A tyrosine lies in the middle of a helical site on this Bacteroidales outer membrane efflux protein, with charged side chains on one side and a hydrophobic strip on the other. The binder is a 69-residue minibinder. All structures and binding outcomes here come from computational prediction, not from laboratory measurement.

Target sequence: MKWQRENLERSVKMQTDLAMENIHLNVQQISSSSESMRQAEKAHDIMRQSFEIGAASYLDLRDSELALTQSRLAYNQSIYNYLVANCDLELLLGNADLNKYNSTTPAQ

Starting binder: SRERLRLMIIREYRTPLSLAEEEAEELGLSEEELEEQKADIRNVFFPFMRRKGISAEEADEILDEVENQ

Folding the sequences together gives this model.
Amino acid sequence: MKWQRENLERSVKMQTDLAMENIHLNVQQISSSSESMRQAEKAHDIMRQSFEIGAASYLDLRDSELALTQSRLAYNQSIYNYLVANCDLELLLGNADLNKYNSTTPAQ
Amino acid sequence: SRERLRLMIIREYRTPLSLAEEEAEELGLSEEELEEQKADIRNVFFPFMRRKGISAEEADEILDEVENQ
């Protein structure tokens, strides 16, 4: 009885800790993908200017537009992954309540 | 419950908006660049809220409330 409760409390705490770490990683991914998107925008602006003066080809400009598009999609994906990670935590916390046990001080 | 979902959305939507605003200040982004990024964030949240059964009108109200703070 006490042993089974202690094992359940450790399992729920570990799952909660992993879910919270996953959310933190997703927040870092939002920042990283946003920075990559801004770098792709800057690179595209430079390439557009180079194309206008004949220093870059149309293929070079198109490649930079594709890279920018890909970086924006990655940013949108990072927002979605963050939203999903938070929904997963909410589901985990709701399941913990339904199990009818209180996660109190484990030293007891 | 619907109220727990609403509060979760408000909290979760604020985070990427704050990150975008901080980056816009740090990098000197134009108002148009920031608004485009905010629209990207909204376009991820809005369809999700609709799939959870939130009406289009209520979804807009929730997201607008956060953006106007």
């Amino acid at each position: 009885m006490k042993w089974q409760r202690e094992n359940l409390e450790r399992s729920v705490k570990m799952q909660t800790d992993l879910a919270m770490e996953n959310i933190h990683l997703n927040v870092q991914q939002i920042s990283s993908s946003s920075e990559s998107m801004r770098q792709a925008e800057k690179a595209h602006d430079i390439m557009r200017q180079s194309f206008e003066i004949g220093a870059a080809s149309y293929l070079d400009l198109r490649d930079s537009e594709l890279a920018l598009t890909q970086s924006r999609l990655a940013y949108n994906q990072s927002i979605y992954n963050y939203l999903v990670a938070n929904c997963d935590l909410e589901l985990l916390l709701g399941n913990a309540d339904l199990n009818k046990y209180n996660s109190t001080t484990p030293a007891q | 419950s619907r109220e727990r979902l609403r509060l979760m959305i408000i909290r979760e939507y604020r985070t990427p908006l704050s990150l975008a605003e901080e980056e816009a200040e740090e990098l000197g982004l134009s108002e148009e660049e920031l608004e485009e990024q905010k629209a990207d964030i909204r376009n991820v949240f809005f369809p999700f809220m609709r799939r959870k059964g939130i009406s289009a009108e209520e979804a807009d109200e929730i997201l607008d409330e956060v953006e106007n703070q």

That tyrosine is target Tyr75, and Gln37, Asp40 and Ile41 of the binder's second helix gather around it. The same helix continues over target Ile79 and Leu83, while the first helix spans the site from target Glu90 to Arg38. Every swap is made in the binder, and each trial is compared with the baseline, the best design up to that point.

Trial 1 puts serine in place of Glu23 and methionine in place of Ile41, and predicted binding is much weaker. In the baseline, Glu23 on the first helix hydrogen-bonds to target Ser34, while Ile41 rests against target Tyr75 and Ile79. The variant cannot be placed reliably on the target, so there are no new contacts to explain the loss.

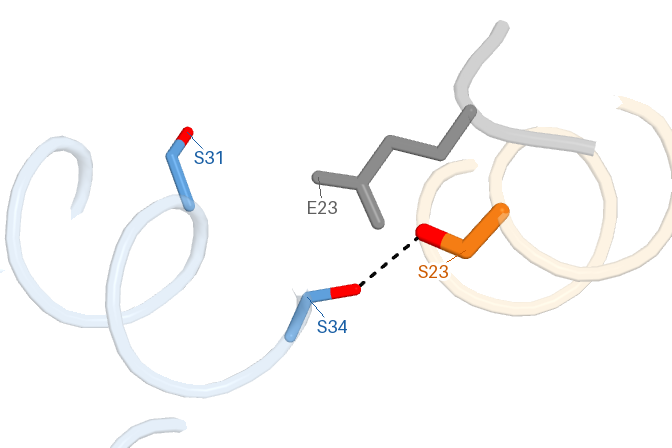
Serine in place of Glu23 near target Ser31 and Ser34, with the old side chain gray, the new one orange and target residues blue. These views use one predicted model apiece and draw its polar contacts as dashes; the text counts only contacts that most of the models share.

Trial 2 has isoleucine in place of Glu23 and arginine in place of Gln37. Predicted binding is far weaker. Isoleucine loses the hydrogen bond to target Ser34 and only grazes the surface. Arginine gives up glutamine's hydrogen bonds to target Arg38 and Tyr75 but forms a salt bridge with target Glu41. Farther away, binder Arg4 loses its bridge to target Glu90.

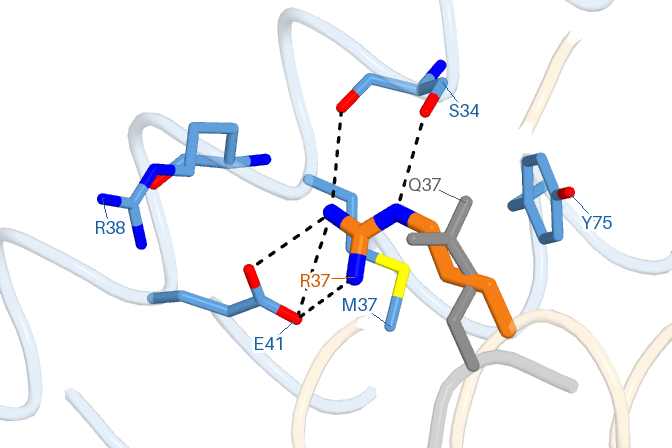
Arginine in place of Gln37, among target Ser34, Met37, Arg38, Glu41 and Tyr75.

With glycine in place of Leu19 and leucine in place of Glu23, trial 3 gives much weaker predicted binding. No dependable arrangement of the complex emerges. Glycine removes the side chain that covers target Ile30 and tends to loosen helices, which may contribute, although its effect cannot be separated from the leucine's.

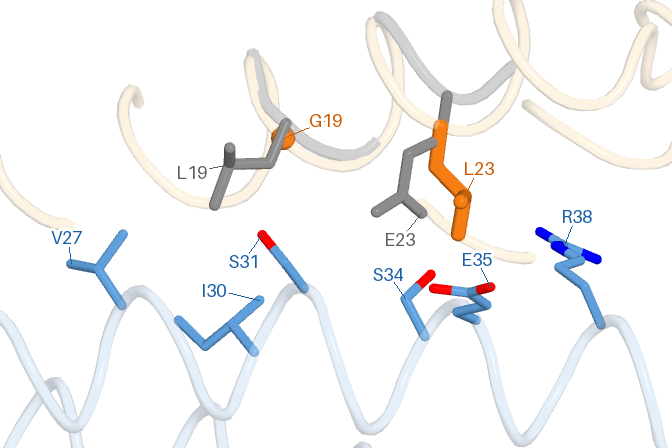
Leucine in place of Glu23 and glycine in place of Leu19, overlaid on the baseline's pose near target Ile30 and Ser34.

Trial 4 puts lysine in place of Leu27 and arginine in place of Gln37, and predicted binding is stronger. At the end of the first helix, lysine still leans on target Arg38 despite their shared charge, and adds a salt bridge to target Glu35. Arginine pairs with target Glu41 while keeping contact with target Ser34, Met37 and Tyr75. Matching these acidic residues plausibly helps. Since trial 2 contains the same arginine, its accompanying swap evidently matters. Both swaps enter the baseline.

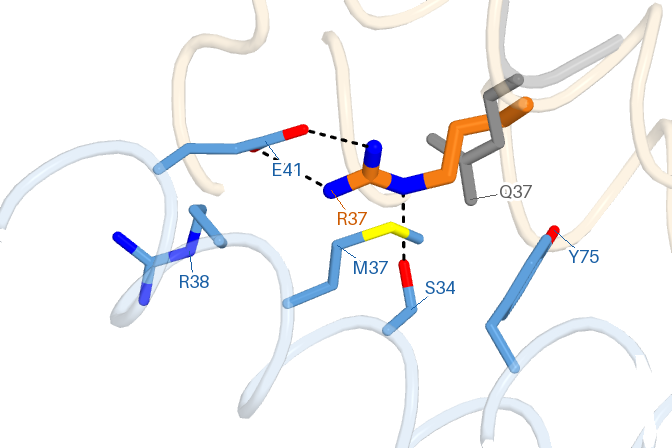
Arginine in place of Gln37, with target Ser34, Met37, Glu41 and Tyr75.

Trial 5 combines glutamine in place of Glu12, isoleucine in place of Glu23 and glutamine in place of Lys27. The result is weaker predicted binding. Gln12 adds contact with target Leu83, Ile23 meets target Ile30 and Ser31, and Gln27 hydrogen-bonds around target Ser34. These gains may not repay the lost salt bridges to target Glu35, Arg38 and Glu90.

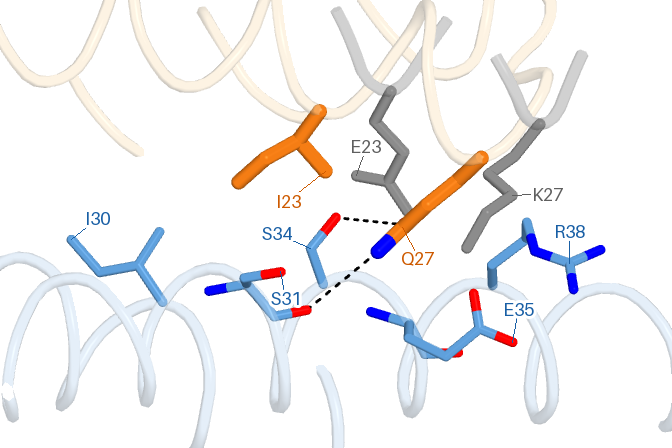
Glutamine in place of Lys27 and isoleucine in place of Glu23, near target Ser31, Ser34, Glu35 and Arg38.

In trial 6, tyrosine in place of Glu12 and threonine in place of Asp40 leave predicted binding about the same. Tyrosine keeps the contact with target Asn86 and hydrogen-bonds to target Glu90. Threonine forfeits a salt bridge to target Arg72, but binder Glu36 picks one up, so gains and losses may cancel. Neither swap is kept.

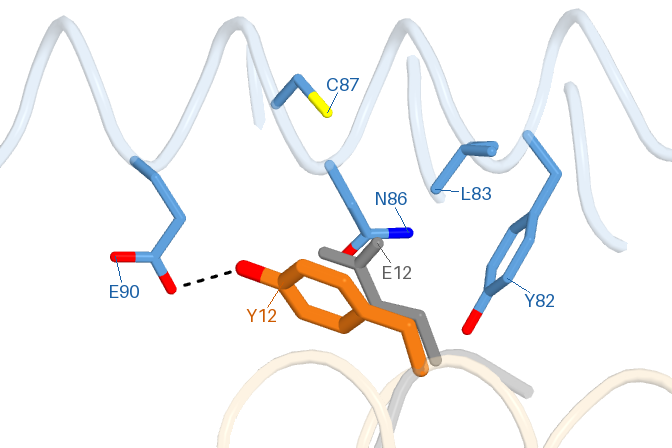
Tyrosine in place of Glu12, beside target Tyr82, Asn86 and Glu90.

Trial 7 brings asparagine in place of Glu12, leucine in place of Glu33 and tyrosine in place of Arg37. Predicted binding becomes much weaker. Asn12 and Leu33 retain contact with target Asn86 and Glu41, respectively. Tyr37 loses both the salt bridge to target Glu41 and the packing against target Tyr75, making the neutral ring the likeliest cause.

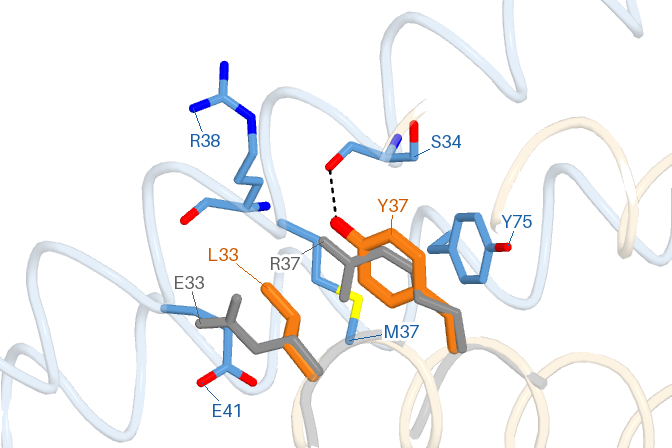
Tyrosine in place of Arg37 and leucine in place of Glu33, near target Met37, Glu41 and Tyr75.

Trial 8 uses arginine in place of Lys27, glutamine in place of Ile41 and lysine in place of Arg51, and predicted binding is weaker. Arg27 reproduces lysine's contacts, and position 51 hardly engages the target either way. Gln41 gains a hydrogen bond to target Tyr75, but setting a polar amide against target Ile79 may be costly. Binder Arg4 also loses its bridge to target Glu90.

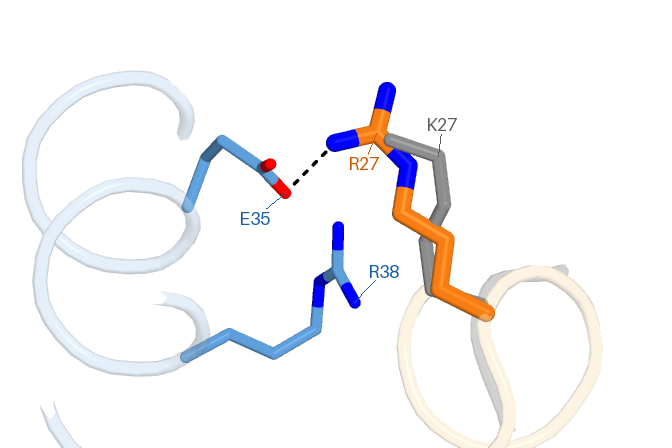
Arginine in place of Lys27, beside target Glu35 and Arg38.

For trial 9, the swaps are leucine in place of Thr15, serine in place of Glu23 and glutamate in place of Leu29. Predicted binding is far weaker. Leu15 cannot supply threonine's hydrogen bond to target Tyr82, short Ser23 scarcely reaches target Ser34, and Glu29 in the loop largely lets go of target Arg38. Binder Arg37 also comes off target Tyr75, suggesting a broadly loosened interface.

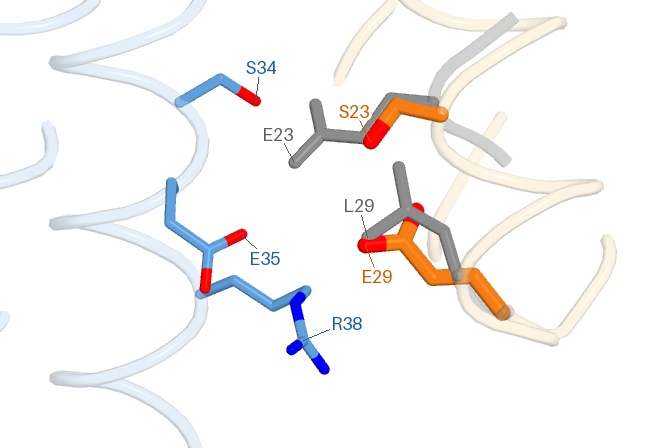
Serine in place of Glu23 and glutamate in place of Leu29, near target Ser34, Glu35 and Arg38.

Trial 10 places valine in place of Glu36, isoleucine in place of Phe45 and glutamate in place of Arg51, with little change in predicted binding. Valine removes a negative charge near target Glu41 and touches target Arg72. Ile45 holds target Leu83 but not Ile79, which binder Pro16 now contacts, perhaps compensating. Glu51 finds no lasting partner. The baseline stands.

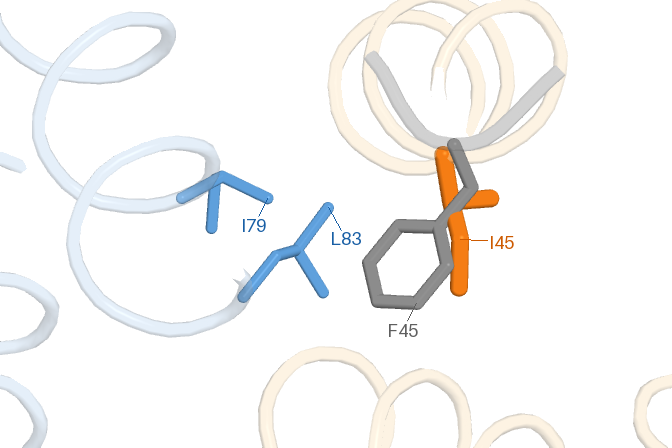
Isoleucine in place of Phe45, beside target Ile79 and Leu83.

Trial 11 combines serine in place of Glu12, leucine in place of Glu23 and aspartate in place of Glu36. Predicted binding comes out stronger. Ser12 keeps the contact with target Asn86. Leu23 lies against target Ser34, giving up glutamate's hydrogen bond there and its salt bridge to target Arg38, but also removing a like charge beside target Glu35. Asp36 pairs with target Arg72, and binder Asp40 gains a hydrogen bond to target Asn76. Better charge matching may explain the gain, and all three swaps are carried forward.

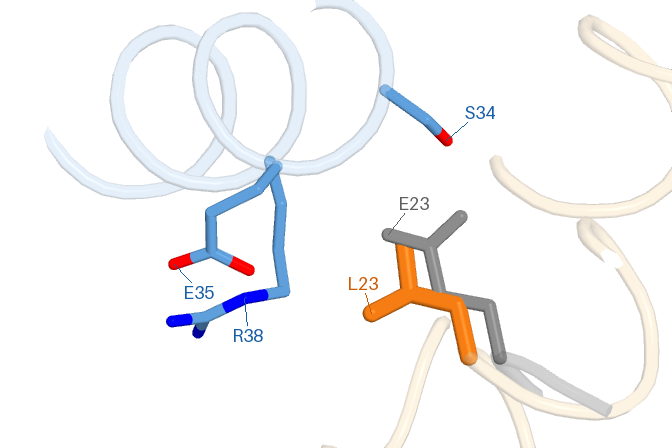
Leucine in place of Glu23, near target Ser34, Glu35 and Arg38.

In trial 12, tyrosine in place of Arg4, tryptophan in place of Arg37 and histidine in place of Asp40 make predicted binding much weaker. Each ring makes a hydrogen bond, but salt bridges vanish: from position 4 to target Glu90 and Asp97, from 37 to target Glu41, and from 40 to target Arg72. The new contacts appear to be a poor exchange for these charge pairs.

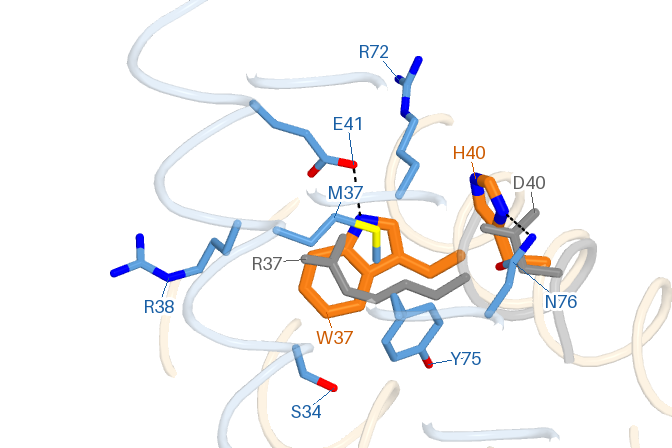
Tryptophan in place of Arg37 and histidine in place of Asp40, with target Glu41, Arg72, Tyr75 and Asn76.

Trial 13 has asparagine in place of Lys27 and asparagine in place of Glu33. Predicted binding is essentially unchanged. The amides preserve contact with target Arg38 and Glu41, respectively, while removing the like charge beside each. Those repulsions therefore seem to cost little. The swaps are not retained.

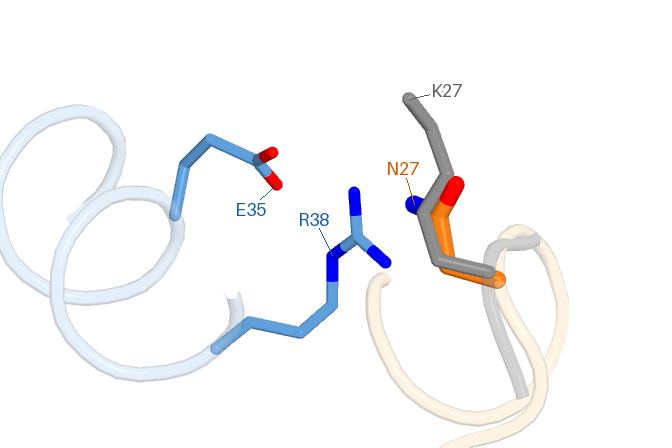
Asparagine in place of Lys27, beside target Glu35 and Arg38.

With glutamine in place of Met8, methionine in place of Arg11 and lysine in place of Ser12, trial 14 yields weaker predicted binding. Met8 spreads across target Leu83, Asn86, Cys87 and Glu90, whereas glutamine meets only Glu90. Met11 cannot form arginine's salt bridge to that glutamate. A new backbone hydrogen bond between Lys12 and target Tyr82 apparently does not offset these losses.

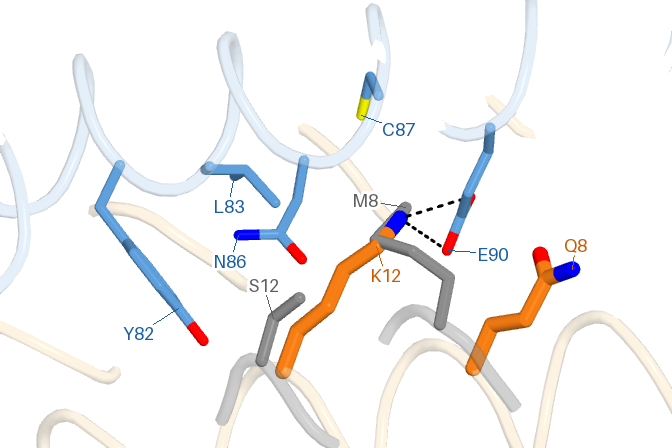
Lysine in place of Ser12 and glutamine in place of Met8, near target Tyr82, Leu83, Asn86 and Glu90.

Trial 15 introduces asparagine in place of Arg4, glutamine in place of Asp36 and tryptophan in place of Arg37. Predicted binding is far weaker. The swaps remove charges that pair with target Glu90, Asp97, Arg72 and Glu41. That is a plausible cause, but the variant's position on the target is too uncertain to read contacts from.

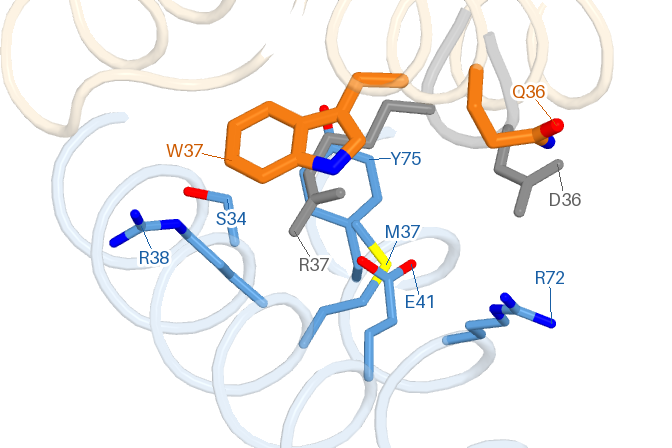
Tryptophan in place of Arg37 and glutamine in place of Asp36, with target Glu41, Arg72 and Tyr75.

Trial 16 puts glutamate in place of Lys27, arginine in place of Glu33 and arginine in place of Ile41, and predicted binding is much weaker. Arg33 gains a hydrogen bond to target His44 and a salt bridge to target Asp45. However, Glu27 loses hold of target Arg38, and Arg41 leaves target Ile79 and only brushes target Tyr75. New polar contacts at the rim seem unable to replace the lost packing.

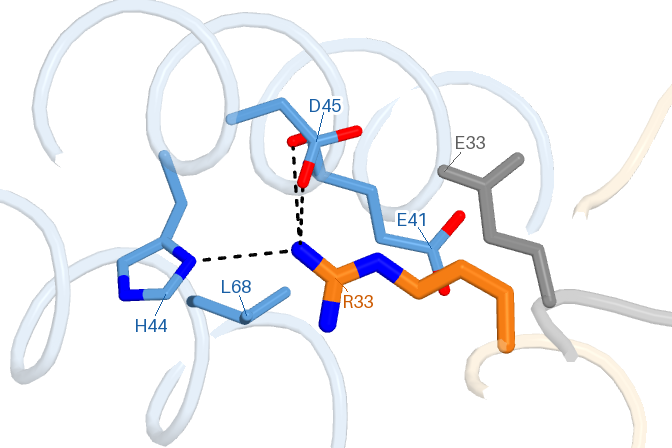
Arginine in place of Glu33, near target Glu41, His44 and Asp45.

Trial 17 uses valine in place of Thr15, arginine in place of Lys27 and leucine in place of Glu33. Predicted binding stays roughly level. Valine still sits against target Val27 and Tyr82 without threonine's hydrogen bond, and leucine stays against target Glu41. Arg27 gains a salt bridge to target Glu35 while binder Asp36 loses its bridge to target Arg72, possibly an even trade. The baseline is unchanged.

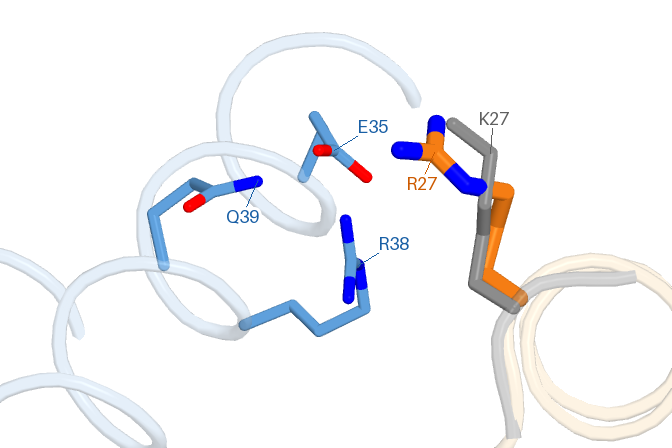
Arginine in place of Lys27, beside target Glu35, Arg38 and Gln39.

The best design overall is that of trial 11, with predicted binding far stronger than at the start. It carries serine in place of Glu12, leucine in place of Glu23, lysine in place of Leu27, aspartate in place of Glu36 and arginine in place of Gln37.

Final binder: SRERLRLMIIRSYRTPLSLAEELAEEKGLSEEELEDRKADIRNVFFPFMRRKGISAEEADEILDEVENQ

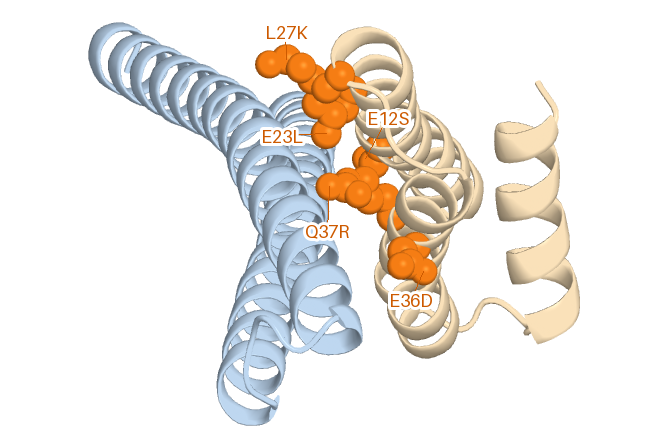
The whole final complex, with the target pale blue, the binder pale orange and side chains that differ from the start as orange spheres.

The predictions favor a binder that covers the target's hydrophobic strip and matches the charges at either end. Because swaps come in groups, preferences at single positions are inferences. Binder Met8, Ile41, Val44, Phe45 and Phe48 supply nonpolar cover from target Tyr75 to Cys87, while Leu19, Leu23 and Leu29 lie against target Ile30, Ser34 and Arg38. Binder Arg4 and Arg11 offer positive charge to target Glu90, and Asp36 and Asp40 offer negative charge to target Arg72. Binder Arg37 has the length and charge to link target Ser34, Tyr75 and Glu41.

There is room for variation at binder positions 12, 27, 33 and 36, and for valine at 15 or isoleucine at 45. The predictions disfavor designs with an aromatic ring at 37, serine or isoleucine at 23, or methionine, glutamine or arginine at 41. They also weigh against combinations that strip nonpolar contact from positions 8, 19 or 29, or that give up several salt bridges at once.